# Mutating a nanobody against a YybH family protein

The target is a YybH family protein from Rhodobacterales.

Target sequence: MSAANFIKDYEAALGTQDWNEVGPLIGEDARIVFSDGSLFEGKLAIQAAYERNFASIEGESYRMENIRWLAESSDTAAYMFDYYWAGYISGKDASGSGRGTAVLVRAKGKWVLIGEQLGPMNK

Starting nanobody, numbered sequentially along the chain: QVQLQESGGGLVQPGGSLRLSCAASGLTLSYYAMGWFRQAPGKEREFVAMIGRSGGRTDYADSVKGRFTISRDNGKNTVYLQMDSLKPEDTAVYYCAASGGLGGFSGDENLFESWGQGTQVTVSS

All structures and binding outcomes here are computed predictions, with no experiment behind them.

## p.Gly100Tyr

The starting design is the first baseline. Its Gly100, in CDR3, only grazes the target's Arg52, Asn53 and Ser56. How is predicted binding affected by p.Gly100Tyr?

Very negatively. The mutant cannot be placed reliably on the target. Glycine takes little room and permits unusual backbone angles, so a bulky ring may crowd the target's helix or distort the loop.

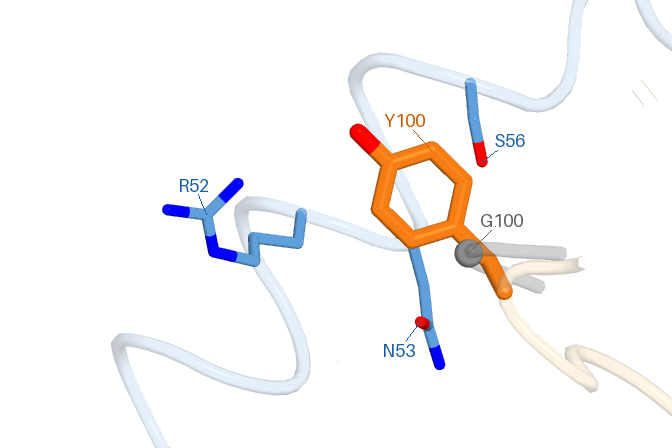
Close-up of p.Gly100Tyr, with the old side chain gray, the new one orange, and target residues Arg52, Asn53 and Ser56 blue. Dashes in these pictures mark polar contacts in a single prediction; the text follows the consensus of the predictions, so the two can differ.

## p.Leu102Met

The backbone of CDR3's Leu102 hydrogen-bonds to the target's Asn53. Would p.Leu102Met be a gain or a loss for predicted binding?

Neither one, so leucine stays. Methionine only brushes Asn53, while the binder's Gly103 loses its backbone bond to target Trp85 and its Glu113 stops resting against target Ser56. The contacts do not explain why these losses cost so little.

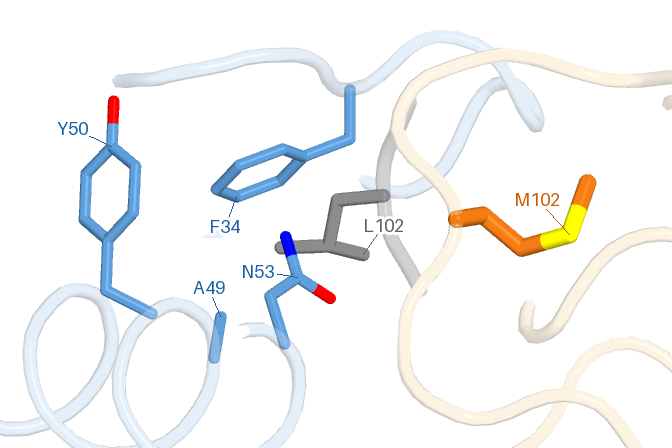
p.Leu102Met beside target Phe34, Ala49, Tyr50 and Asn53.

## p.Leu111Asp

Leu111, in CDR3, lies against the target's Trp85. Is the target expected to be bound less tightly after p.Leu111Asp?

Yes, much less tightly, and no dependable binding arrangement emerges. Tryptophan offers a broad nonpolar face, which a short, charged aspartate probably cannot cover without paying to shed its water.

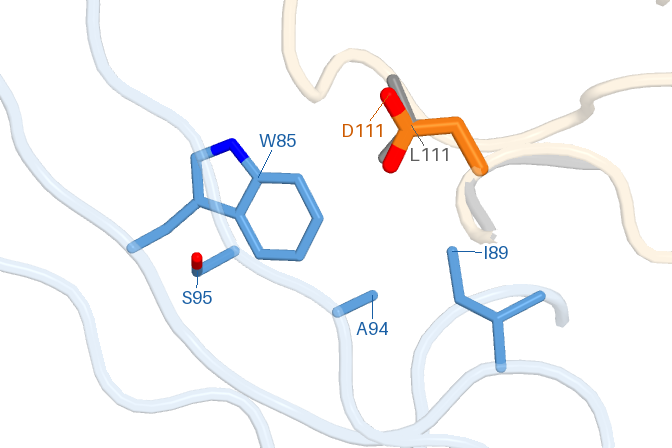
p.Leu111Asp laid onto the earlier design's pose, with target Trp85, Ile89, Ala94 and Ser95.

## p.Gly104Leu

Gly104, also in CDR3, makes glancing contact with the target's Ser35 and Trp85. Does p.Gly104Leu do anything to predicted binding at all?

Yes, it weakens it greatly, leaving the nanobody's position uncertain. Light contact need not mean spare room: the loop may depend on glycine's small size or flexibility here.

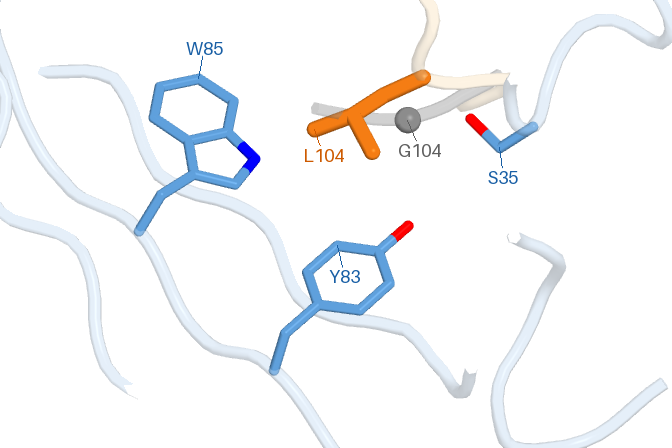
p.Gly104Leu near target Ser35, Tyr83 and Trp85.

## p.Arg53Lys

In CDR2, the binder's Arg53 forms a salt bridge and a backbone hydrogen bond with target Asp36, and lies against that residue, Ser38 and Phe40. Does p.Arg53Lys give the target a stronger predicted partner than the baseline?

No, a far weaker one, with no convincing docked structure. Lysine keeps the charge, so shape probably matters too. Arginine's flat guanidinium group can donate hydrogen bonds in several directions and lie along an aromatic ring, which lysine's amine imitates poorly.

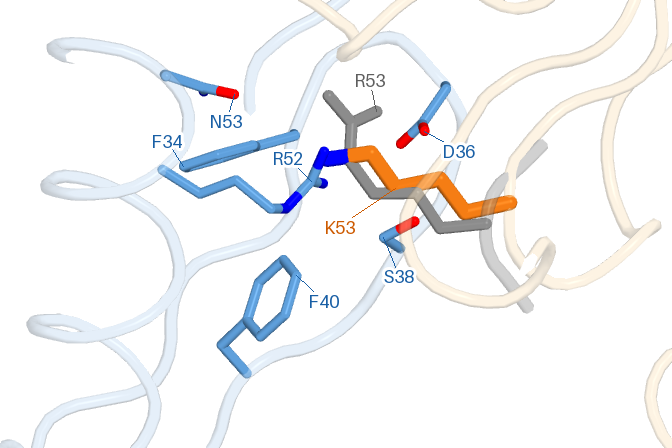
p.Arg53Lys among target Phe34, Asp36, Ser38, Phe40, Arg52 and Asn53.

## p.Gly103Arg

Gly103, in CDR3, hydrogen-bonds through its backbone to the target's Tyr83 and Trp85. With p.Gly103Arg, does the modelled binder become less sticky toward the target?

No, it becomes stickier, and this mutant is the new baseline. Arg103 keeps the backbone bond to Tyr83, settles against target Ile57, Glu60, Tyr62 and Trp85, and forms a salt bridge with Glu60. The backbone bond to Trp85 goes, as does contact between binder Arg57 and target Pro120. The long side chain likely helps by filling space that glycine leaves empty.

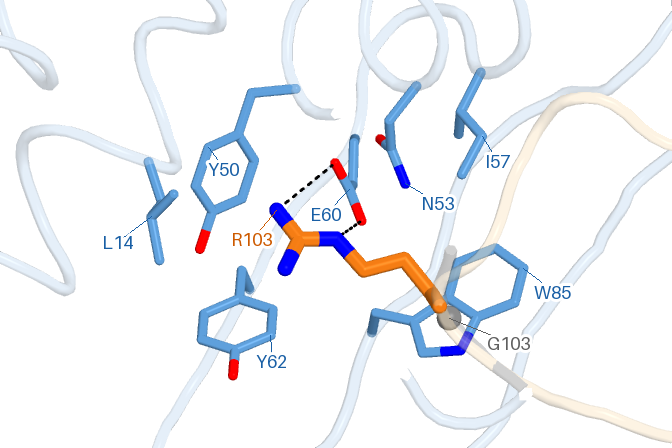
p.Gly103Arg with target Leu14, Tyr50, Asn53, Ile57, Glu60, Tyr62 and Trp85.

## p.Glu113Pro

Near the end of CDR3, Glu113 rests against the target's Ser56 and hydrogen-bonds to it. How is predicted binding affected by p.Glu113Pro?

Negatively, by a wide margin, and the complex becomes doubtful. Proline lacks the carboxylate that suits a serine hydroxyl, which may be enough to explain the loss. Its ring also constrains the backbone.

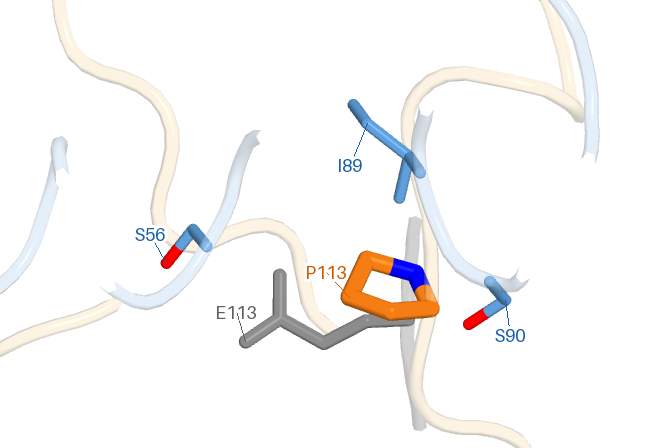
p.Glu113Pro near target Ser56, Ile89 and Ser90.

## p.Asn110Arg

CDR3's Asn110 touches the target's Lys92 and hydrogen-bonds to the backbone of target Asp93. Would p.Asn110Arg be a predicted gain or loss?

A large loss, with no trustworthy fit. A nearby aspartate might seem to invite arginine, but the existing bond is to its backbone. A short amide probably meets that backbone at the right distance, whereas arginine overshoots and brings positive charge near Lys92.

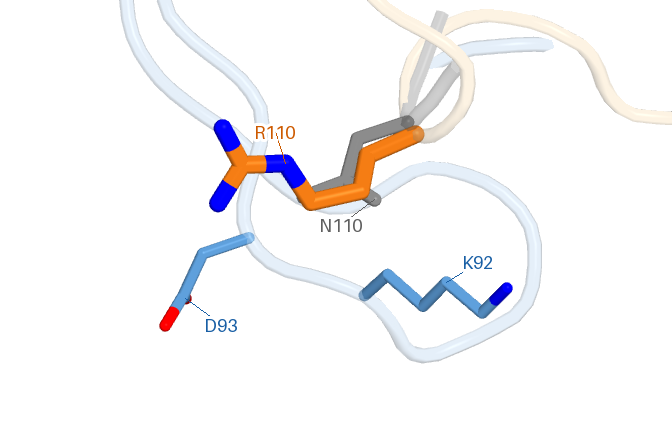
p.Asn110Arg laid onto the earlier design's pose, with target Lys92 and Asp93.

## p.Arg53Tyr

In the present baseline, binder Arg53 retains its contacts with target Asp36, Ser38 and Phe40, and also hydrogen-bonds to Ser38. Is the target expected to be bound less tightly after p.Arg53Tyr?

Yes, far less tightly, and the mutant finds no credible seat. Tyrosine is flat but cannot form the salt bridge, while lysine has the charge without the shape. The site seems to need both.

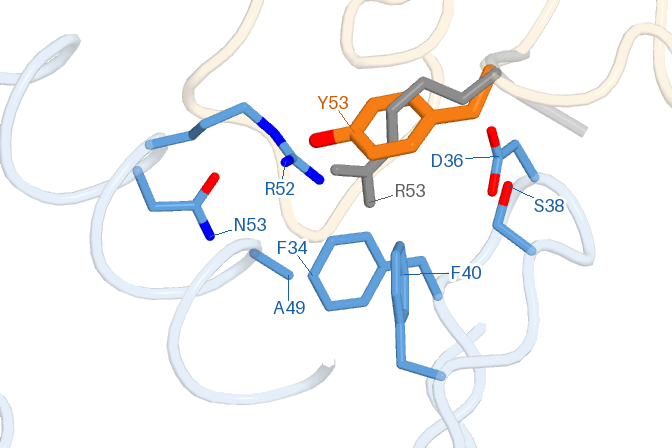
p.Arg53Tyr among target Phe34, Asp36, Ser38, Phe40, Ala49, Arg52 and Asn53.

## p.Asn110Tyr

Binder Asn110 still sits against target Lys92, bonded to the Asp93 backbone. Does p.Asn110Tyr do anything to predicted binding?

Yes, it weakens it sharply, and the docking is unreliable. Since a neutral ring fares as badly as arginine, charge repulsion is unlikely to be the whole story. Both replacements are larger than asparagine and probably forfeit its backbone bond.

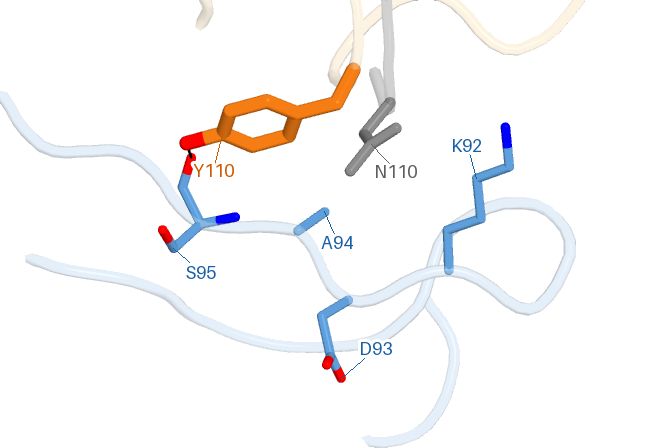
p.Asn110Tyr beside target Lys92, Asp93, Ala94 and Ser95.

## p.Glu113Tyr

Binder Glu113 remains hydrogen-bonded to target Ser56. Does p.Glu113Tyr give the target a stronger predicted partner than the baseline?

No, a much weaker one, whose placement is unresolved. Tyrosine can hydrogen-bond, but its hydroxyl sits at the far end of a rigid ring and is probably a poor substitute for a flexible, charged carboxylate.

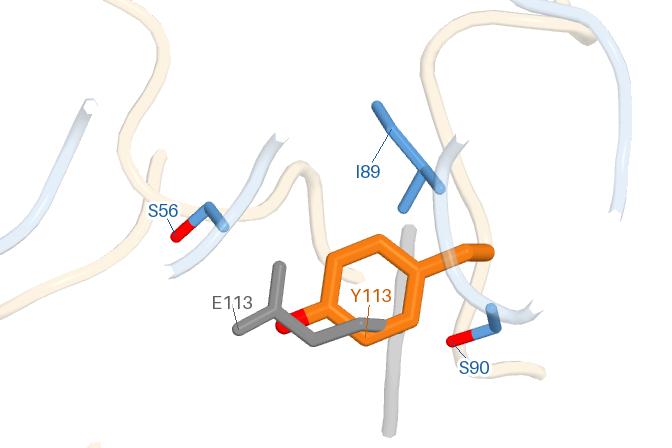
p.Glu113Tyr near target Ser56, Ile89 and Ser90.

## p.Tyr32His

Tyr32, in CDR1, leans on the target's Arg52 and hydrogen-bonds to it. With p.Tyr32His, does the modelled binder become less sticky?

Yes, far less sticky, with no well-defined complex. Histidine is aromatic too, but its smaller ring may neither reach as far as tyrosine's hydroxyl nor offer arginine as favorable a face.

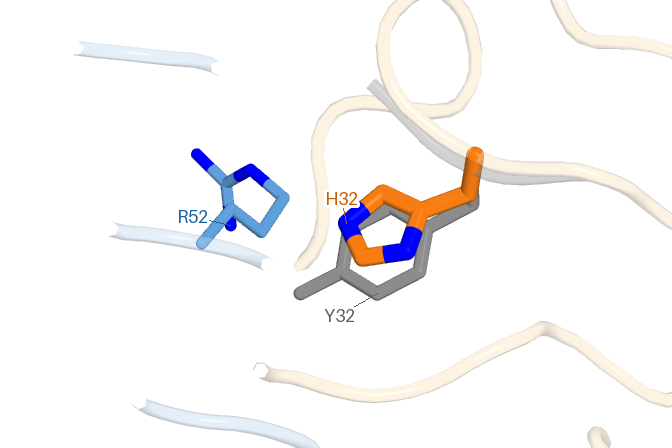
p.Tyr32His laid onto the earlier design's pose, with target Arg52.

## p.Glu113Phe

The baseline's Glu113 both touches and hydrogen-bonds to target Ser56. How is predicted binding affected by p.Glu113Phe?

Very negatively, and again the nanobody cannot be positioned with confidence. Phenylalanine's side chain offers serine no conventional hydrogen bond. Proline, tyrosine and phenylalanine all remove the carboxylate, making its loss the simplest shared explanation.

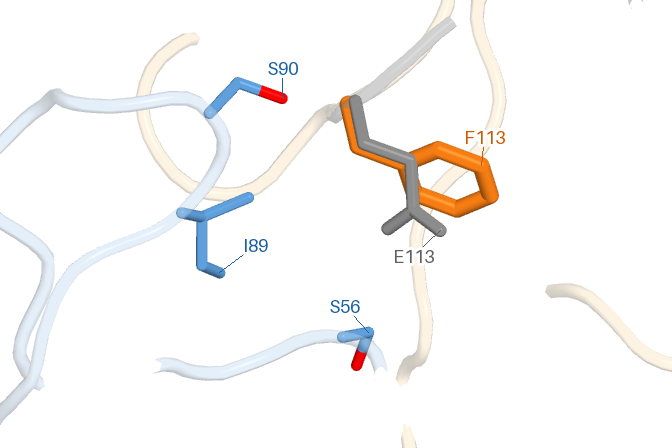
p.Glu113Phe near target Ser56, Ile89 and Ser90.

## p.Tyr31Arg

CDR1's Tyr31 lies against the target's Arg52 in this baseline. Would p.Tyr31Arg be a gain or a loss for predicted binding?

A heavy loss, leaving no believable binding mode. An aromatic ring is a good neighbor for arginine, and replacing it with another positive charge likely turns attraction into repulsion.

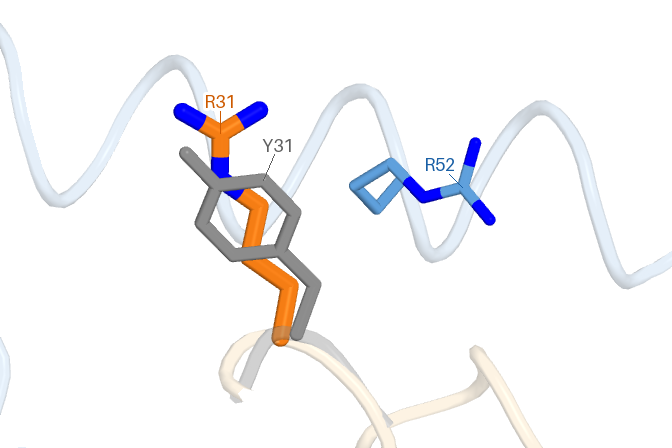
p.Tyr31Arg beside target Arg52.

## p.Leu111Ile

Binder Leu111 still rests on target Trp85. Is the target expected to be bound less tightly after p.Leu111Ile?

No, more tightly, so this mutant becomes the baseline and carries Arg103 forward. Ile111 keeps Trp85 and also reaches target Ile89. Binder Leu102 now meets target Ile57 and Trp85, and binder Arg57 regains target Pro120.

In exchange, binder Tyr32 stops leaning on target Arg52, and Arg103 loses its Trp85 contact and its Glu60 salt bridge, suggesting that the bridge is dispensable. Unlike aspartate, isoleucine preserves the nonpolar surface, and its earlier branching may fit this patch better than leucine's.

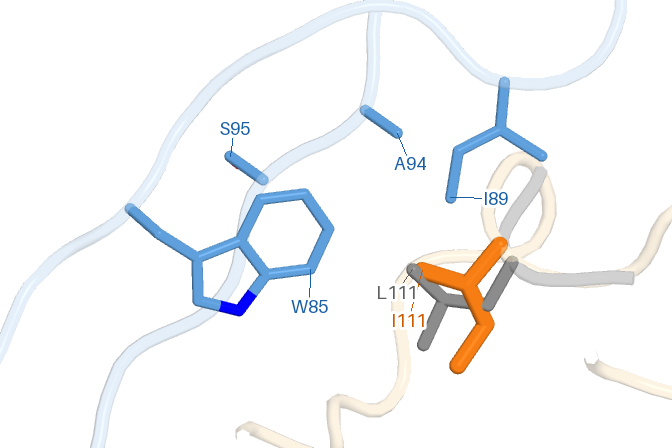
p.Leu111Ile with target Trp85, Ile89, Ala94 and Ser95.

## p.Gly101Val

Gly101, in CDR3, only skims the target's Phe34, Ala49, Arg52, Asn53 and Ser56. Does p.Gly101Val do anything to predicted binding at all?

Yes, it strengthens it, and the mutation is kept. Val101 nestles against target Ile57 and Trp85, probably supplying a compact hydrophobic contact that glycine cannot.

In CDR1, Tyr31 gains target Phe40 and Ala48, and Tyr32 hydrogen-bonds to target Arg52. Meanwhile, binder Leu102 leaves target Ile57, binder Arg57 leaves target Pro120, and binder Arg53 loses its hydrogen bond to target Ser38. Some of the benefit may therefore come from the whole interface resettling.

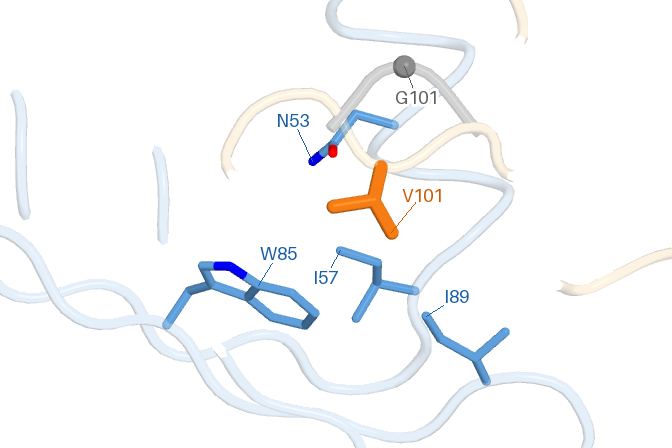
p.Gly101Val with target Asn53, Ile57, Trp85 and Ile89, the old binder laid onto the new pose.

## p.Gly101Val + p.Gly103Arg + p.Leu111Ile

This combination is the best design overall. Its interface is modelled with confidence, and it is predicted to bind far better than the starting nanobody.

Final sequence: QVQLQESGGGLVQPGGSLRLSCAASGLTLSYYAMGWFRQAPGKEREFVAMIGRSGGRTDYADSVKGRFTISRDNGKNTVYLQMDSLKPEDTAVYYCAASGVLRGFSGDENIFESWGQGTQVTVSS

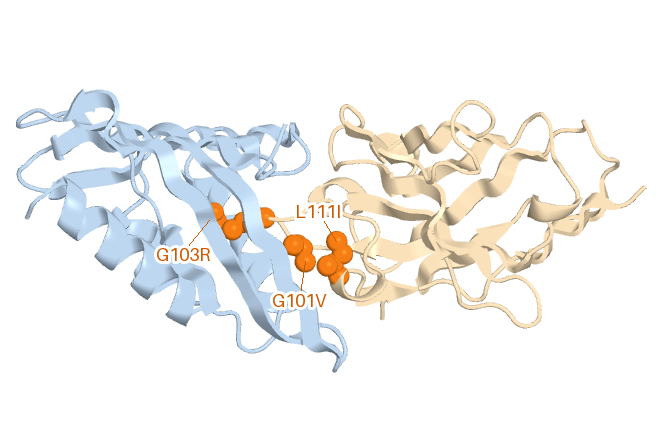
The whole final complex, with the target pale blue, the binder pale orange, and side chains that differ from the start as orange spheres.

## What this target wants from a binder

The predictions favor compact hydrophobic side chains around the target's Trp85: valine at binder position 101, which also meets target Ile57, and isoleucine at 111. Between them, Leu102 lies against target Phe34, Ala49, Tyr50 and Asn53, although methionine did about as well earlier. Position 103 suits arginine, which ends up against target Tyr50, Tyr62, Tyr83 and Leu118, hydrogen-bonding to Tyr50 and, through its backbone, to Tyr83 and Trp85.

The polar contacts appear more exacting. The models favor binder Arg53 for target Asp36, Asn110 for the target's Asp93 backbone, and Glu113 for target Ser56 and, in the final complex, a salt bridge with target Arg52. In CDR1 they favor Tyr31 against target Phe40 and Ala48, and Tyr32 against target Arg52.

They disfavor aspartate at binder position 111, arginine at 31, large residues at 110, rings at 113, and even the mild-looking swaps to lysine at 53 and histidine at 32. Each CDR3 glycine needs its own judgment: 101 and 103 reward a suitable side chain, while 100 and 104, whose backbone finally bonds to target Ser35, are predicted to tolerate bulk poorly.